The target is a DUF3489 domain-containing protein from Paracoccaceae.

Target sequence: MARTVKTKDDPATQPVEAPDATTTTTETAARTPRPGSKLAKVVELLEGGAGATIAEIMAATSWQQHTVRGAFAGSITKKLGRALTSEKIEGRGRVYRIAARQD

Starting minibinder: SSGRMSADEVDRESIEAYAEIGKARERGNPEAEELIRILDRADRPYLKDESEETIEALAGAIEYVRRRLAQ

Structure prediction before any mutation:
Amino acid sequence: MARTVKTKDDPATQPVEAPDATTTTTETAARTPRPGSKLAKVVELLEGGAGATIAEIMAATSWQQHTVRGAFAGSITKKLGRALTSEKIEGRGRVYRIAARQD
Amino acid sequence: SSGRMSADEVDRESIEAYAEIGKARERGNPEAEELIRILDRADRPYLKDESEETIEALAGAIEYVRRRLAQ
Repeated sequence: MARTVKTKDDPATQPVEAPDATTTTTETAARTPRPGSKLAKVVELLEGGAGATIAEIMAATSWQQHTVRGAFAGSITKKLGRALTSEKIEGRGRVYRIAARQD
Repeated sequence: SSGRMSADEVDRESIEAYAEIGKARERGNPEAEELIRILDRADRPYLKDESEETIEALAGAIEYVRRRLAQ
């Protein structure tokens, strides 16, 4: 009985080729977001000289607040490996930026 | 400092707490969705107005989330 399990379309049914937990897609996805994606837009805003507030990112992506917060943690810092900083700027609010790593 | 979190510190800790919940969700923790809602309830007022009150509420929500995840 145990030996007949492997004769079906088991390899095609198994979602092992691109497990999300390992992030083994392309290093381009881990280091640089796809051009045109909402994540790419967020990175452009955060790398820009002006940075971005949460409200600005929500408007640019149509994301909810918790989605932006999760993207900061899961996509920016974890997948892209970028350091995220913020500071309160008078007249604008809390502005987020991606810190450059040069040294 | 050790007794009081600044806005900079609590903001950073909030982002980390969302990451911690996200990892728990990936592992099938049934509390993850509720913990996101709890964190959002404190995070939303904080992002709108960084007052001492909203900072303290967010810090408390972060502590609560971390305690639930540590069980």

All structures and binding effects described here come from computer predictions, not from measurements.

## Mutant 1: D43N

The starting design is the first template. Its Asp43, in helix 2, forms a hydrogen bond with target Gln65 and a salt bridge with target Arg69. Can a neutral amide do that job?

Prediction: The replacement is harmful. Asn43 makes only a hydrogen bond to Arg69, which suggests that the negative charge matters here.

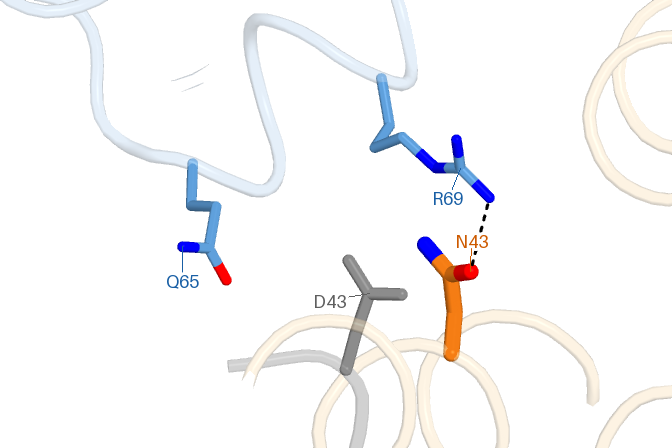
D43N beside target Gln65 and Arg69, with the old side chain gray, the new one orange and target residues blue. Dashes in these pictures mark polar contacts in a single prediction; only those that persist from model to model count as bonds in the text.

## Mutant 2: L47F

Binder Leu47, also in helix 2, rests against target Ile54 and Gln65. What does an aromatic ring do here?

Prediction: It is harmless, but no gain. Phe47 adds contact with target Arg69 and Tyr96, while binder Ile15 loses Arg69 and Asp43 loses Gln65. These changes may cancel, and the template keeps leucine.

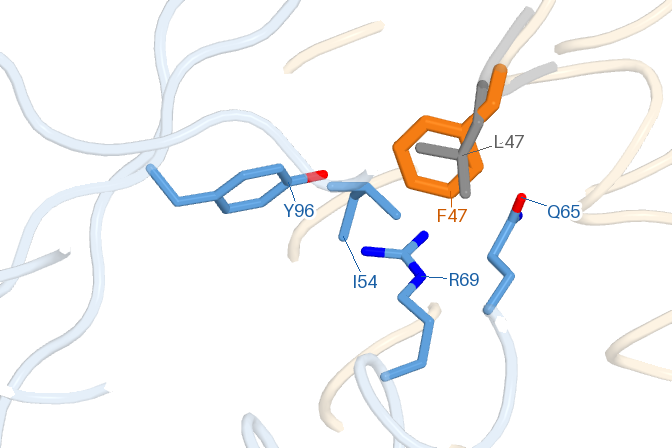
L47F with target Ile54, Gln65, Arg69 and Tyr96.

## Mutant 3: D11P

Asp11, in the binder's helix 1, pairs with target Arg69, lies against Arg94 and Tyr96, and hydrogen-bonds to Tyr96. How does proline fare?

Prediction: Proline is harmful. It touches only Arg94, while binder Asp8 loses its salt bridge to Arg94 and Ile15 leaves Arg69. Losing the carboxylate is a likely cause, and proline may also strain the helix.

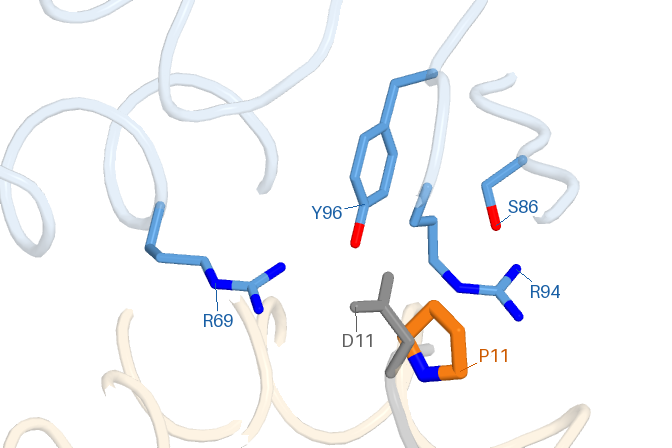
D11P with target Arg69, Ser86, Arg94 and Tyr96.

## Mutant 4: E50K

Glu50, in a binder loop, lies against target Arg94 and forms a salt bridge with it. What follows from reversing its charge?

Prediction: The reversal is very harmful. No reliable binding arrangement emerges, so new contacts cannot be assigned. Repulsion between lysine and Arg94 is a plausible reason.

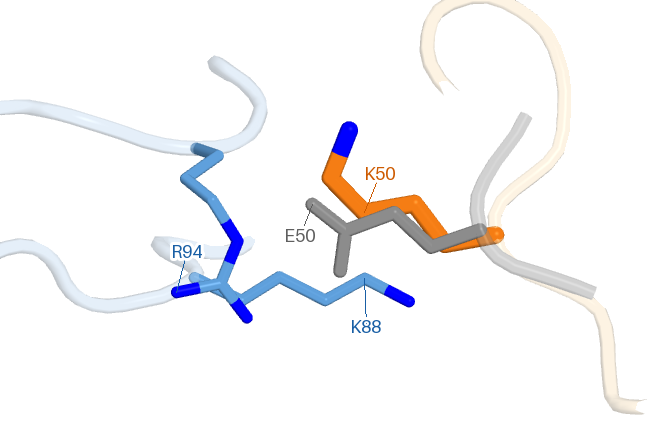
E50K laid onto the template's pose, with target Lys88 and Arg94.

## Mutant 5: D11W

Could a large ring stand in for binder Asp11 among target Arg69, Arg94 and Tyr96?

Prediction: This mutant is harmful. Trp11 spreads over target Leu84, Thr85, Ser86, Arg94 and Tyr96 and hydrogen-bonds to Ser86, but neither it nor binder Ile15 contacts Arg69. Extra surface apparently cannot repay the lost salt bridge.

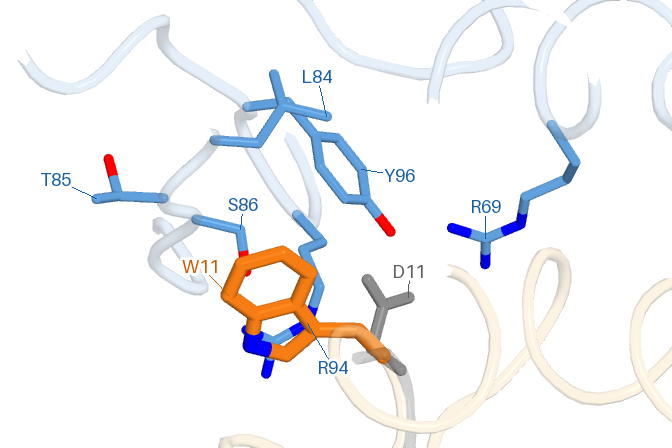
D11W with target Arg69, Leu84, Thr85, Ser86, Arg94 and Tyr96.

## Mutant 6: D11G

What if binder Asp11, the partner of target Arg69, Arg94 and Tyr96, gives up its side chain altogether?

Prediction: The effect is harmful. Gly11 only grazes Arg69, so the lost side-chain interactions probably account for the decline.

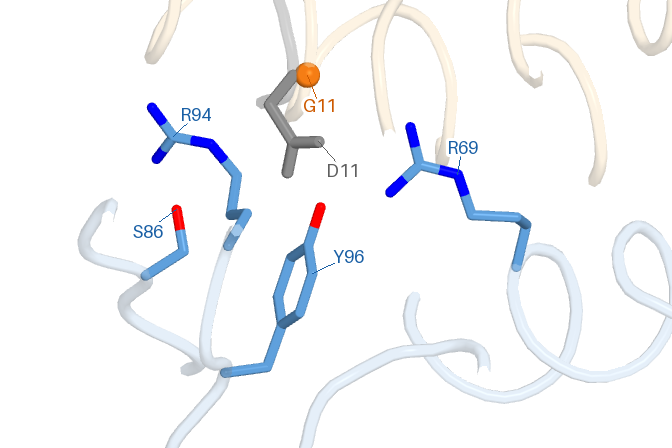
D11G with target Arg69, Ser86, Arg94 and Tyr96.

## Mutant 7: D11S

Binder Asp11 offers a charge to target Arg69 and a hydrogen bond to Tyr96. Is a small hydroxyl enough?

Prediction: Serine is harmful too. It hydrogen-bonds to target Ser86 and Tyr96 and touches Arg94. Binder Ile15 trades Arg69 for Tyr96, and Tyr46 settles against Arg94. Every replacement for Asp11 lacks the salt bridge to Arg69, pointing to charge as the common need.

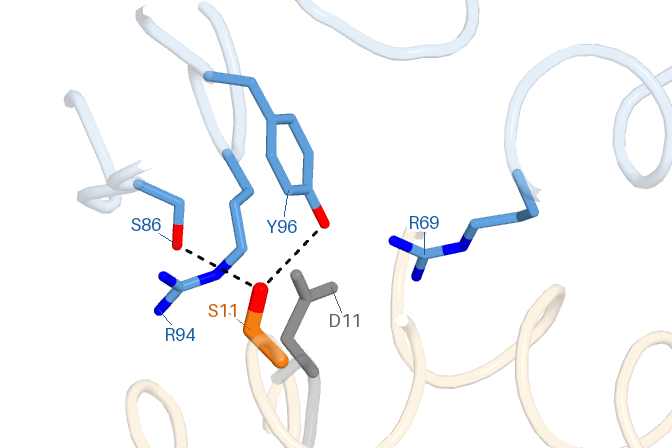
D11S with target Arg69, Ser86, Arg94 and Tyr96.

## Mutant 8: E56R

Glu56, in the binder's helix 3, has no lasting contact with the target. Does reversing its charge matter?

Prediction: The replacement is helpful, and this mutant becomes the template. Arg56 makes no lasting contact either, so the interface does not explain the gain.

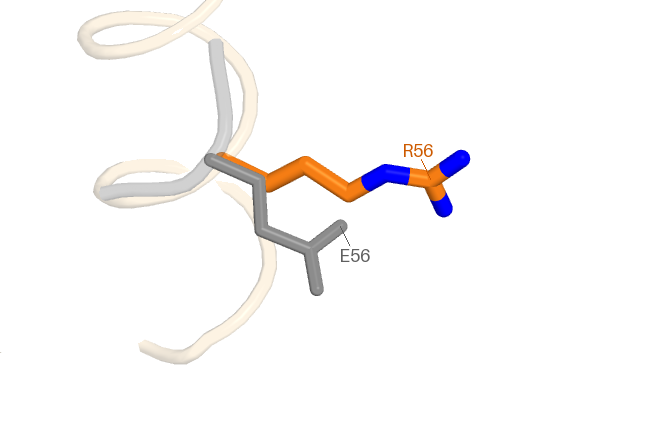
E56R, with no target residue near enough to draw.

## Mutant 9: E26R

Binder Glu26, in helix 1, also lacks a stable target partner. What does the same reversal do there?

Prediction: It is harmless and brings no real change. Arg26 finds no stable partner either, and the template retains Glu26.

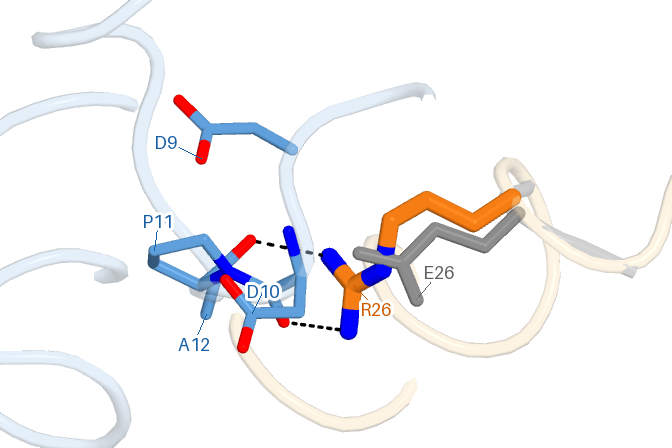
E26R with target Asp9, Asp10, Pro11 and Ala12, the old binder laid onto the new pose.

## Mutant 10: R44Q

Arg44, in the binder's helix 2, just brushes target Gln65. How does glutamine compare?

Prediction: Glutamine is harmful. It brushes Gln65 in much the same way, leaving the reason unclear.

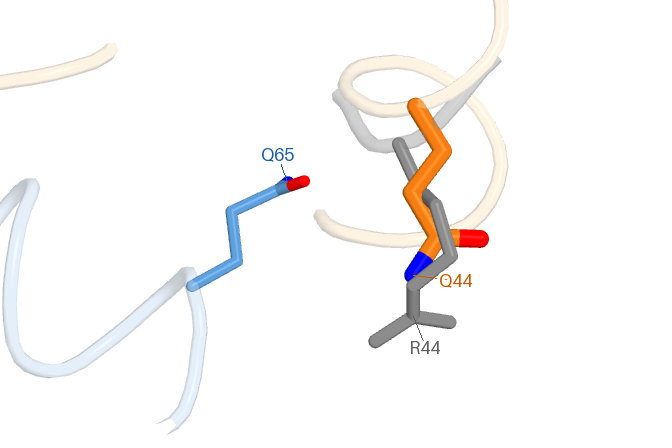
R44Q beside target Gln65.

## Mutant 11: D40E

Binder Asp40, in helix 2, hydrogen-bonds to target His66. What happens when the acid is one carbon longer?

Prediction: Lengthening it is harmful. Glu40 only skims Gln65 and His66, probably because its carboxylate is poorly placed for the hydrogen bond.

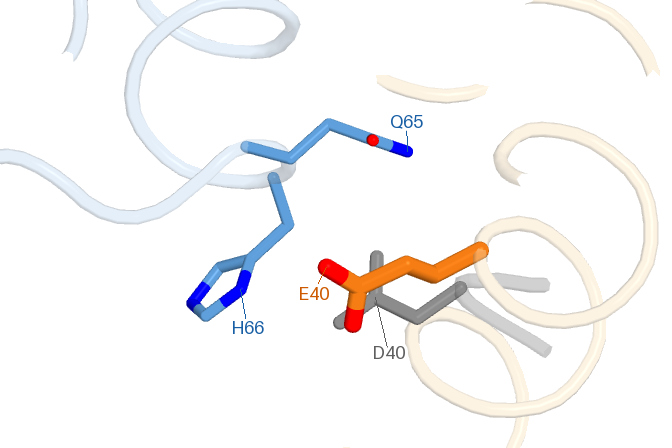
D40E with target Gln65 and His66.

## Mutant 12: I15D

Ile15, in the binder's helix 1, sits against target Arg69, Phe72 and Ala73. How does a short acid fare in place of this hydrophobic side chain?

Prediction: It is very helpful, giving a new template that carries E56R+I15D. Asp15 stays against Phe72 and forms a salt bridge with Arg69, while binder Asp11 gains a backbone hydrogen bond with that arginine. Satisfying Arg69 seems to be worth more than the hydrophobic contact given up.

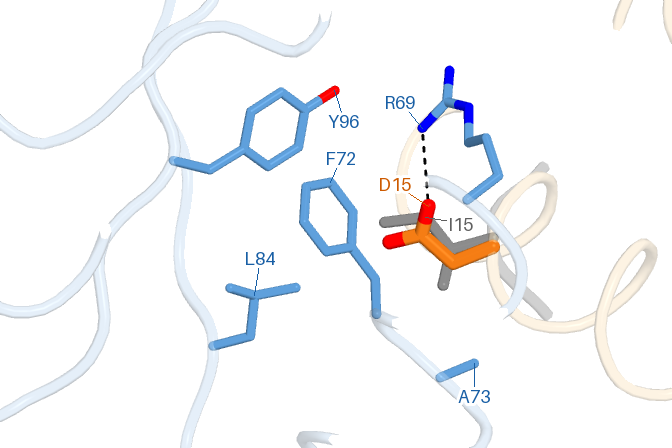
I15D with target Arg69, Phe72, Ala73, Leu84 and Tyr96.

## Mutant 13: D15E

Binder Asp15 now pairs with target Arg69 and touches Phe72. Is glutamate interchangeable with it?

Prediction: The swap is very harmful. Glu15 lies against Phe72 and Ala73 without the salt bridge. Binder Ser14 also loses its hydrogen bond to Arg69, although Asp40 gains one to His66. The charge apparently helps only at aspartate's reach.

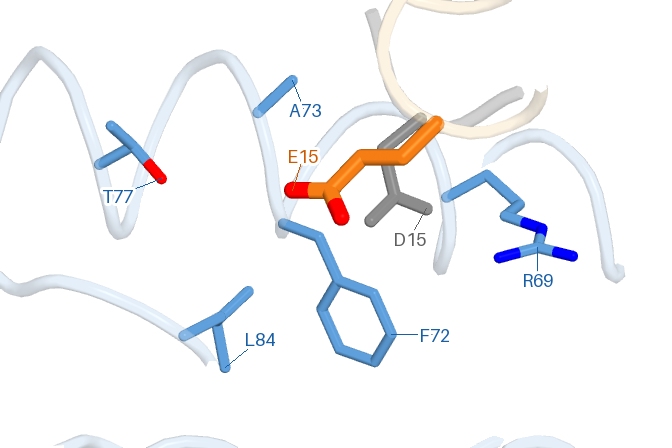
D15E with target Arg69, Phe72, Ala73, Thr77 and Leu84.

## Mutant 14: A7E

Ala7, in the binder's helix 1, makes only glancing contact with target Arg94. What does an acid do here?

Prediction: The result is harmful, even though Glu7 forms a salt bridge with Arg94. The contacts do not explain this, though binder Asp8, Asp11 and Glu50 already engage that arginine, and another acid may crowd them.

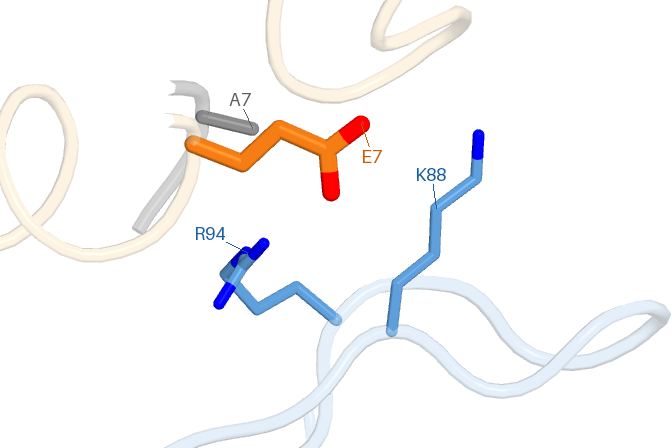
A7E with target Lys88 and Arg94.

## Mutant 15: A7V

And if binder Ala7, at the fringe of target Arg94, becomes valine?

Prediction: Valine is harmless, leaving the design about level. It too only grazes Arg94, and binder Asp11 loses its salt bridge to that residue at no evident cost. Alanine stays in the template.

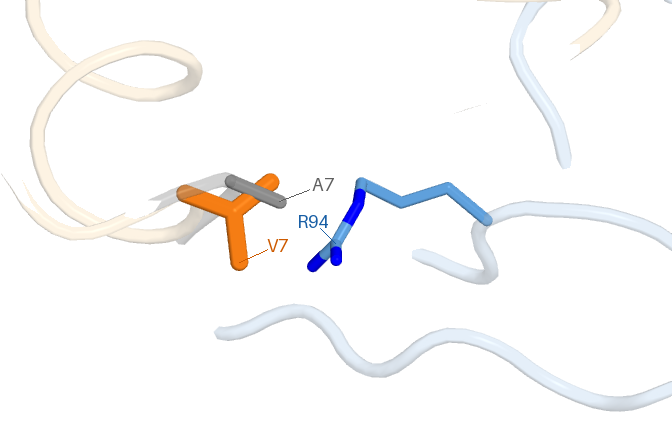
A7V beside target Arg94.

## Mutant 16: Y46M

Tyr46, in the binder's helix 2, hydrogen-bonds to target Arg94. Can flexible, nonpolar methionine take its place?

Prediction: The replacement is very harmful. Met46 has no lasting target contact, and binder Asp11 loses its salt bridge to Arg94 while gaining a hydrogen bond to Ser86. Tyrosine may hold Arg94 in position for the surrounding acids.

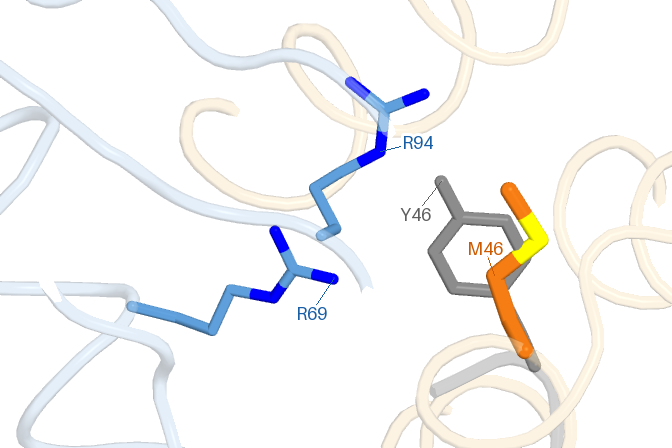
Y46M with target Arg69 and Arg94.

## What the target wants

The best design carries E56R+I15D. Its modelled interface is confident, and it is predicted to bind far better than the starting design.

Final sequence: SSGRMSADEVDRESDEAYAEIGKARERGNPEAEELIRILDRADRPYLKDESEETIRALAGAIEYVRRRLAQ

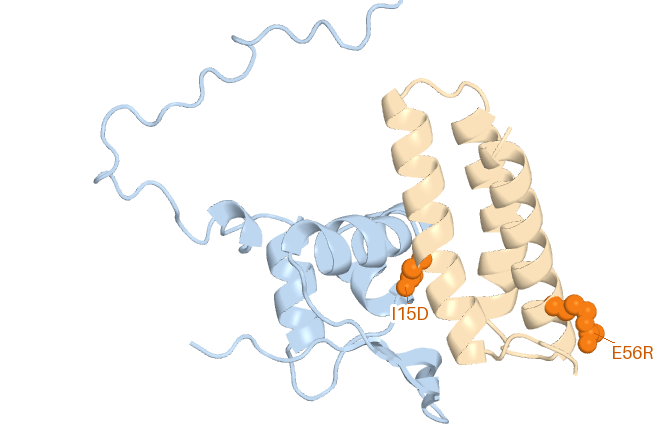
The final complex, with the target pale blue, the binder pale orange and the changed side chains as orange spheres.

The predictions favor a binder built around two target arginines. Arg69, on a helix, takes salt bridges from binder Asp11, Asp15 and Asp43 and a hydrogen bond from Ser14. Arg94, on a strand, pairs with binder Asp8, Asp11 and Glu50 and hydrogen-bonds to Tyr46. Asp11 links both sites and also bonds to target Tyr96.

Around them, binder Tyr18 and Ile36 cover target His66, though neither was varied, and position 47 accepts leucine or phenylalanine against Ile54 and Gln65. Arg44 and Arg56 are favored for reasons the contacts do not reveal. Binder Lys23 lies near target Lys78, a like-charge pairing that remains untested.

The predictions argue against removing the charge at binder positions 11 or 43, lengthening the aspartates at 15 or 40, putting lysine at 50, trading Tyr46 for methionine, or adding glutamate at 7. Above all, they favor acids of the length and placement needed to meet the two arginines.